Editing a nanobody against a plasmid stabilization protein

The nanobody covered a largely helical surface of a plasmid stabilization system protein from Terriglobia, where hydrophobic side chains lay among charged ones beside a short stretch of strand.

Target sequence: MKIEFLPRAEGDIIRQFRYYLVEQEAPMTAMRFREAVIESVKHLQPHPPIGSLFPGSIPGLRSWPVKGFEMIRIYYFEAPGCLRVVRVLHGKREVRRILKWEE

Starting nanobody: QVQLQESGGGLVQAGGSLRLSCAASGSIDRPLDTGWYRQAPGKQRELLASILNPDYTYYADSVKDRFTISRDNAKNTVYLQINSLKPEDTAVYYCNSFGKTKGWTLGDYWGQGTQVTVSS

This is the structural model for those sequences.
Amino acid sequence: MKIEFLPRAEGDIIRQFRYYLVEQEAPMTAMRFREAVIESVKHLQPHPPIGSLFPGSIPGLRSWPVKGFEMIRIYYFEAPGCLRVVRVLHGKREVRRILKWEE
Amino acid sequence: QVQLQESGGGLVQAGGSLRLSCAASGSIDRPLDTGWYRQAPGKQRELLASILNPDYTYYADSVKDRFTISRDNAKNTVYLQINSLKPEDTAVYYCNSFGKTKGWTLGDYWGQGTQVTVSS
Repeated sequence: MKIEFLPRAEGDIIRQFRYYLVEQEAPMTAMRFREAVIESVKHLQPHPPIGSLFPGSIPGLRSWPVKGFEMIRIYYFEAPGCLRVVRVLHGKREVRRILKWEE
Repeated sequence: QVQLQESGGGLVQAGGSLRLSCAASGSIDRPLDTGWYRQAPGKQRELLASILNPDYTYYADSVKDRFTISRDNAKNTVYLQINSLKPEDTAVYYCNSFGKTKGWTLGDYWGQGTQVTVSS
């Protein structure tokens, strides 16, 4: 099963990395966050349905917390032969943006 | 996939300079966020400098006035100029690139490293 990151998911990860690195001046946290996202997505890869269904406009969308950064969740769905990461967002506030102004 | 190859390391006297190169090859269709790290024996890997798209550069305080990161997109190469070298700069220097390459594949790519040894 392939892992694919949609452009907005890539942007989410990069933006959060820069937040830790630049605004928080926490390079170790920034490095750990990127690793944690990749580890968490690899954890989903063999068993995509373990994430909680997220009801909304995207059919089959699920979420899973980033290990060690549990306020940040990976939003994804399963397509034939791949797991597609749609967004990587902080909890309640970012999810409302997805439902209202995002694809 | 993307392969990263570091070069430009070696033995240098304290106060000297080296220019490290990180050449990227493979399935590259756009510049990636790239950083230089180092790791001395028995120590944690530390981030020294990053060049982040589109135009942001980061430097660790320990190297801020001595190191300069730059990029040549035509050659898919990121450089680290390391000046005024001290014995405590002795380490293996690694480059890392992160981001989406061909299609929707996201990658975290590391080179094999280049040794920098600074003698007093």

All structures here were modelled, and every verdict on binding is a prediction from the score of a modelled interface, with nothing measured. Each mutant was compared with the parent, the best design up to that point. Numbering runs sequentially along each chain. Edited residues always belong to the binder, and the partners they touch belong to the target.

The first mutant combined L52I and Y56S in CDR2 with K100I and D108S in CDR3. L52 had rested on R18 and Y56 on V22, K100 had lain against E10 with a backbone hydrogen bond, and D108 had formed a salt bridge with R34. Predicted binding was improved, and this became the parent. I52 met F17 and I100 reached F5 as well as E10, while both serines made only faint contact. The binder's D33 now paired with the target's R34. Better hydrophobic contact may have helped, though no edit could be credited alone.

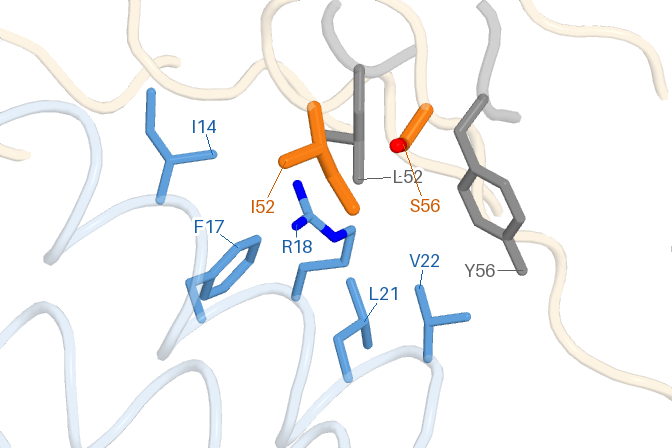
L52I and Y56S near target I14, F17, R18, L21 and V22, with old side chains gray, new ones orange and target residues blue. Only one of the repeated predictions is pictured each time, with dashes for its possible hydrogen bonds; the description keeps to bonds found in a majority of the models.

Next came N53G, F98Q and W104G. N53 had grazed I14 and R18, F98 had sat against I13, R34 and I38, and W104 had covered K2 and E4. Predicted binding was essentially unchanged, so the parent stayed. Q98 lost I13 but hydrogen-bonded to R34, perhaps in compensation, and both glycines made little contact.

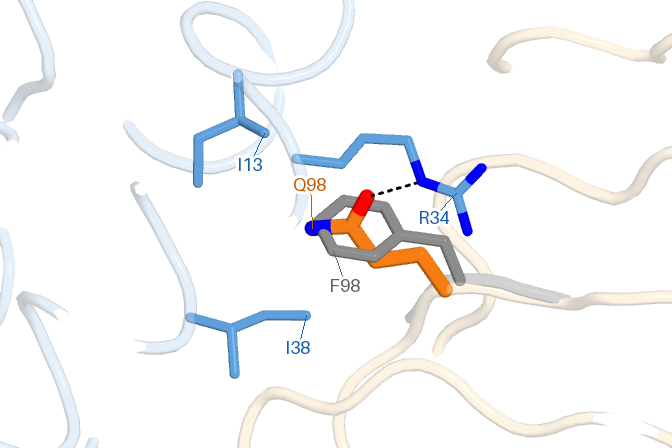
F98Q beside target I13, R34 and I38.

Y58K replaced a CDR2 tyrosine that leaned on L21. This mutant was far inferior by the score. Lysine still reached L21 and added V22, but a flexible, charged chain was probably a poor substitute for a ring on this hydrophobic patch.

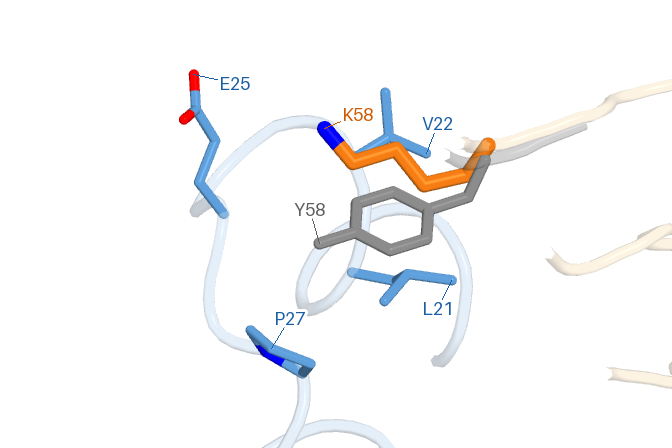
Y58K with target L21, V22, E25 and P27.

P54D, W104G and G107E were tried together. P54 had no lasting partner, W104 lay over K2 and E4, and G107 brushed I38. The result was a predicted gain, and all three edits were carried forward. E107 formed a salt bridge with K42, D54 stayed free, and G104 only skimmed the strand. The binder's S50 also gained a hydrogen bond to R18. The new charge pair was a plausible contributor, although it was not tested separately.

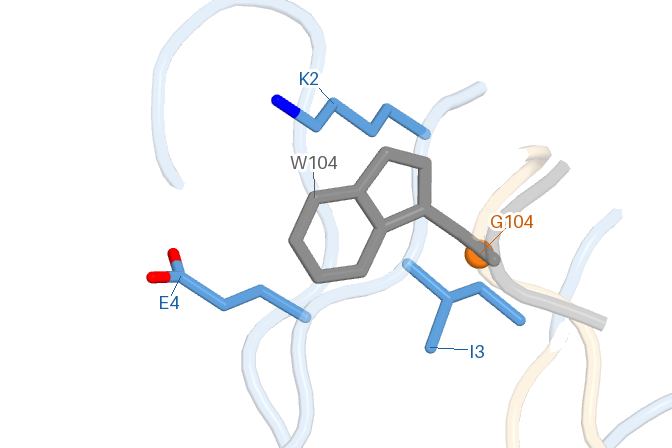
W104G next to target K2, I3 and E4.

L106N changed a CDR3 leucine nestled among F5, V37 and I38. The model found this mutant much less likely to bind. Asparagine kept only I38, the binder shifted, and its framework residues Y37 and L47 lost their contacts with the target's M31 and L21. A polar amide apparently could not fill the leucine's hydrophobic seat.

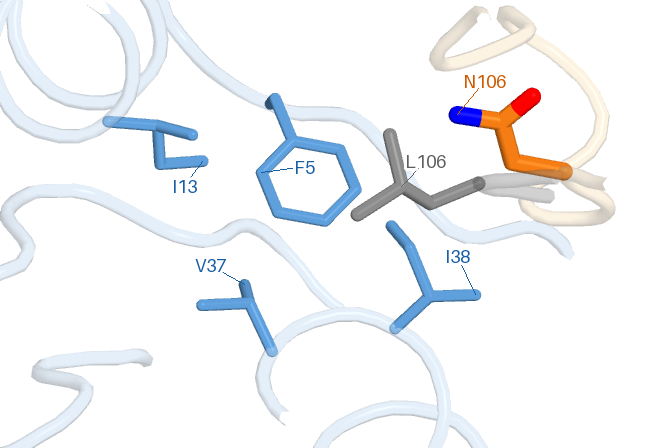
L106N among target F5, I13, V37 and I38.

Another mutant carried R30H and L32D in CDR1, with I52W and S108H. R30 had paired with E10, L32 had touched E10 and I14, I52 had contacted I14 and R18, and S108 had hydrogen-bonded to E35. Predicted binding was sharply reduced. W52 spread across F17, R18 and L21, and H108 kept the bond to E35, but H30 lost the salt bridge and D32 put an acid near E10. The damage in CDR1 may have outweighed the added contacts.

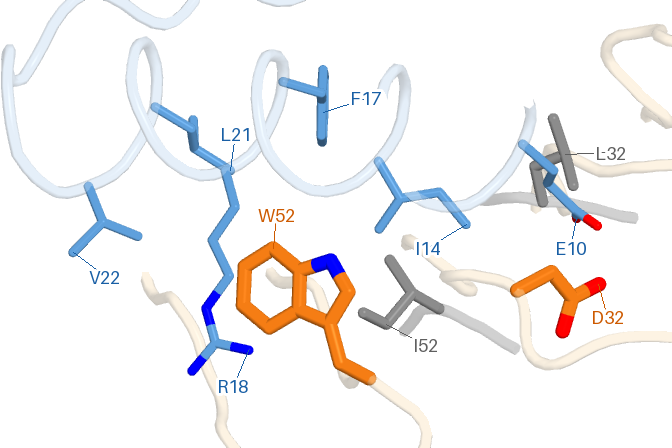
I52W and L32D with target E10, I14, F17, R18, L21 and V22.

D29S, T57I and F98A altered a residue with no stable contact, one that grazed R18, and the ring lying on I13, R34 and I38. These edits were expected to reduce affinity. S29 remained free, I57 brushed V22, and A98 retained only R34. Losing contact with both target isoleucines was a likely cost.

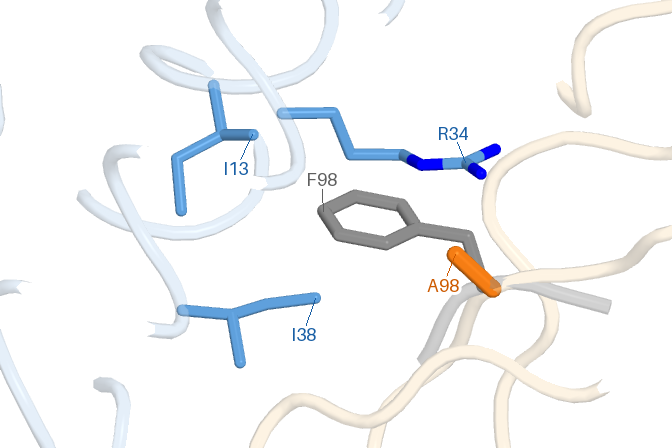
F98A beside target I13, R34 and I38.

N53S exchanged a CDR2 residue that only skimmed I14. The score was about level, and the parent was kept. Serine skimmed I14 too, suggesting that this side chain contributed little.

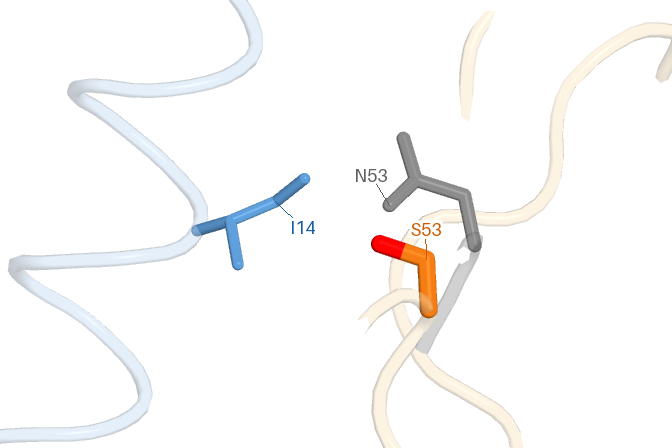
N53S near target I14.

T105N edited a CDR3 threonine in faint contact with Q45. The mutant was superior by the score and became the parent. Asparagine hydrogen-bonded to Q45, with no other contact changing. Its amide probably reached a polar partner that the shorter threonine could not engage.

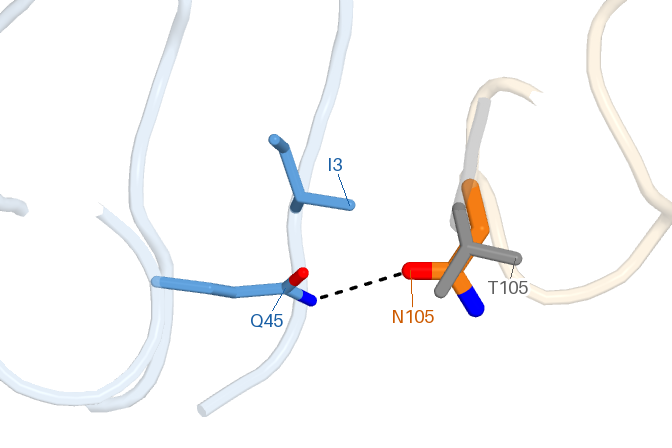
T105N with target I3 and Q45.

D33Y, T57F, Y58W and G104K followed. D33 had touched F17 and paired with R34, and Y58 had rested on L21. T57 was just within reach of R18, as G104 was of I3 and F5. A large predicted loss resulted. W58 covered more surface and K104 made a backbone hydrogen bond with I3, while F57 only brushed V22. Y33 reached M31 but gave up the salt bridge, and the binder's R30, Y37 and L47 lost their partners. The bulkier residues may have unsettled the fit.

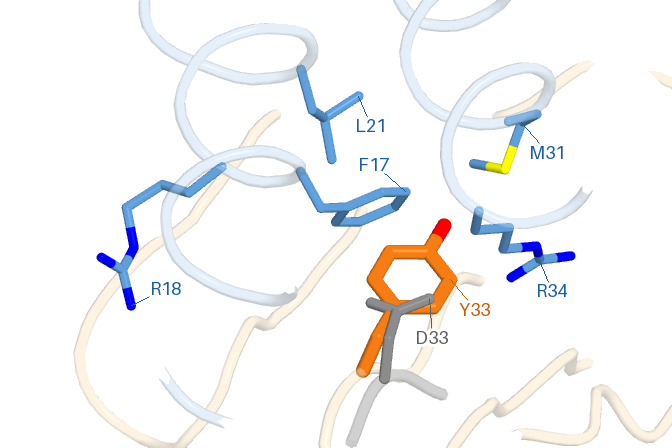
D33Y with target F17, R18, L21, M31 and R34.

F98L, N105S and L106P all lay in CDR3, where F98 touched I13, R34 and I38, N105 bonded to Q45, and L106 met F5, V37 and I38. Together they were expected to reduce affinity greatly. L98 lost I13, S105 lost the hydrogen bond, and P106 kept only F5. As with asparagine, incomplete filling of the site at 106 was a plausible cause, and proline may also have constrained the loop.

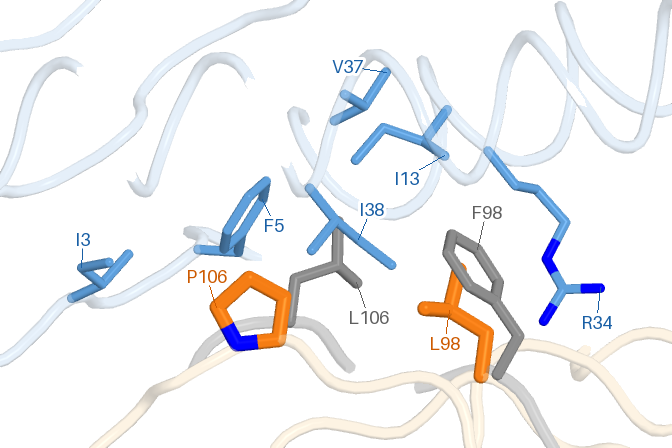
L106P and F98L with target I3, F5, I13, R34, V37 and I38.

R30E, S50D and I100A changed a salt bridge to E10, a hydrogen bond to R18, and a side chain resting on F5 and E10. By the model, binding became far less likely. D50 gained a salt bridge with R18, but E30 let go of E10 and A100 no longer reached F5. The new pair seemingly could not repay the losses around E10.

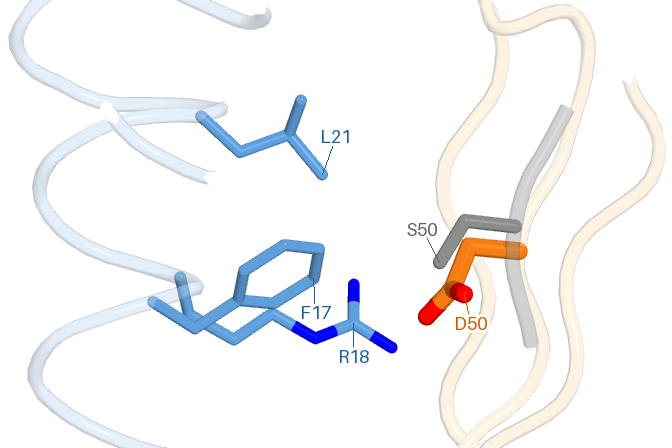
S50D facing target F17, R18 and L21.

The next mutant joined Y58F, N96G, F98M and I100D. Y58 had leaned on L21, N96 had hydrogen-bonded to R34, F98 had touched I13, R34 and I38, and I100 had lain on F5 and E10. Predicted binding fell steeply. F58 held L21 and added V22, but G96 lost its bond, M98 lost I13, and D100 sat close to the like charge of E10. Repulsion probably contributed, and the effect of removing the tyrosine hydroxyl could not be separated out.

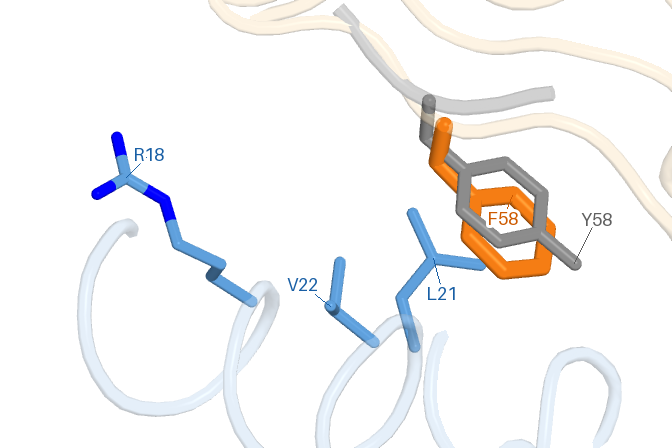
Y58F near target R18, L21 and V22.

F98T, G103L, G104Y and S108R replaced the ring on I13, R34 and I38, two glycines grazing the strand at I3, and the serine bonded to E35. The combination scored far below the parent. T98 held only R34, L103 found no lasting partner, and Y104 rested on I3. R108 brought a positive charge close to R34, which may help explain why the binder moved in the model.

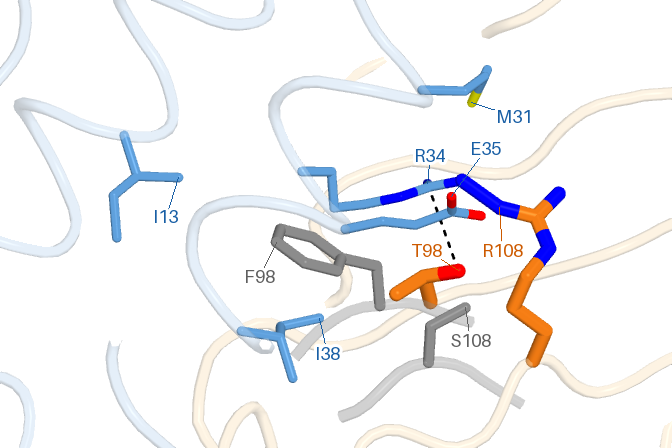
F98T and S108R with target I13, M31, R34, E35 and I38.

T57I, F98Q, G99I and N105S came next. T57 had grazed R18, F98 had contacted I13, R34 and I38, G99 had no steady partner, and N105 had bonded to Q45. The predicted loss was large. I57 brushed V22, Q98 lost I13, and neither I99 nor S105 held the target. Since F98Q had been tolerated in another combination, the missing Q45 bond or a loop stiffened at 99 may have mattered more.

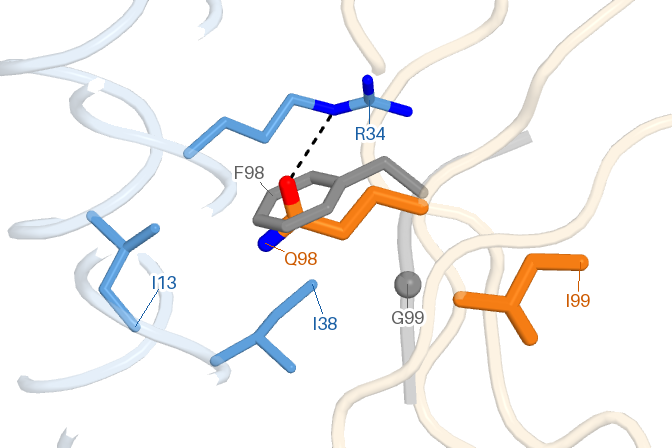
F98Q and G99I near target I13, R34 and I38.

S56N, Y58T and F98Y changed a residue whose backbone bonded to R18, the tyrosine on L21, and the phenylalanine on I13, R34 and I38. Predicted binding was greatly reduced. The model could not place this mutant reliably, so there were no contacts to explain the result.

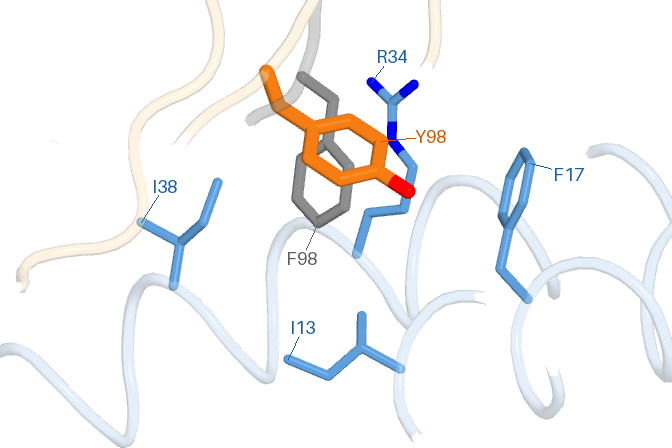
F98Y, overlaid on the parent's pose, with target I13, F17, R34 and I38.

The best design overall was the parent established by T105N, which also carried L52I, P54D, Y56S, K100I, W104G, G107E and D108S. It was far superior to the start by the score, and its interface was predicted with confidence.

Final nanobody: QVQLQESGGGLVQAGGSLRLSCAASGSIDRPLDTGWYRQAPGKQRELLASIINDDSTYYADSVKDRFTISRDNAKNTVYLQINSLKPEDTAVYYCNSFGITKGGNLESYWGQGTQVTVSS

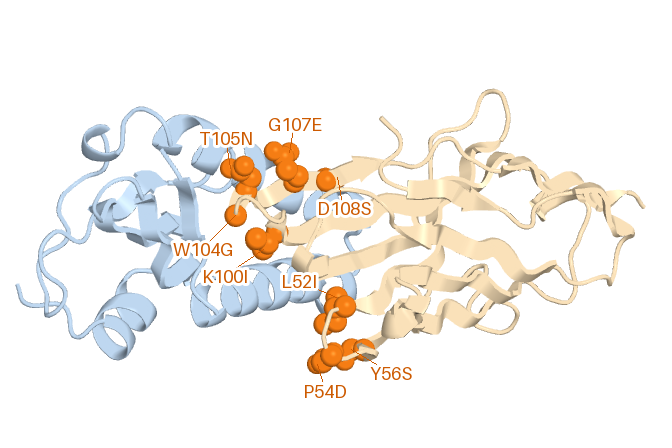
The whole final complex, with the target pale blue, the binder pale orange and side chains differing from the start as orange spheres.

For this target, the predictions favor hydrophobic anchors with well-matched polar partners around them. The clearest evidence, from single edits, supports leucine at binder position 106 against the target's F5, V37 and I38, tyrosine at 58 against L21, and asparagine at 105 for a hydrogen bond to Q45. Combined edits more tentatively favor isoleucine at 100 on F5 and phenylalanine at 98 on I13 and I38, although glutamine at 98 was tolerated once. The binder's L32, I52, Y37 and L47 completed the nonpolar contact.

Around these anchors, the favored design paired binder R30 with target E10, D33 and N96 with R34, E107 with K42, S108 with E35, and S50 with R18. Position 53 tolerated small residues, and 104 did not need a large one. The predictions argue against asparagine at 106, lysine at 58, acids near the target's E10 and a positive charge near its R34. Extra contacts alone were a poor guide, since several mutants gained them and still scored far worse.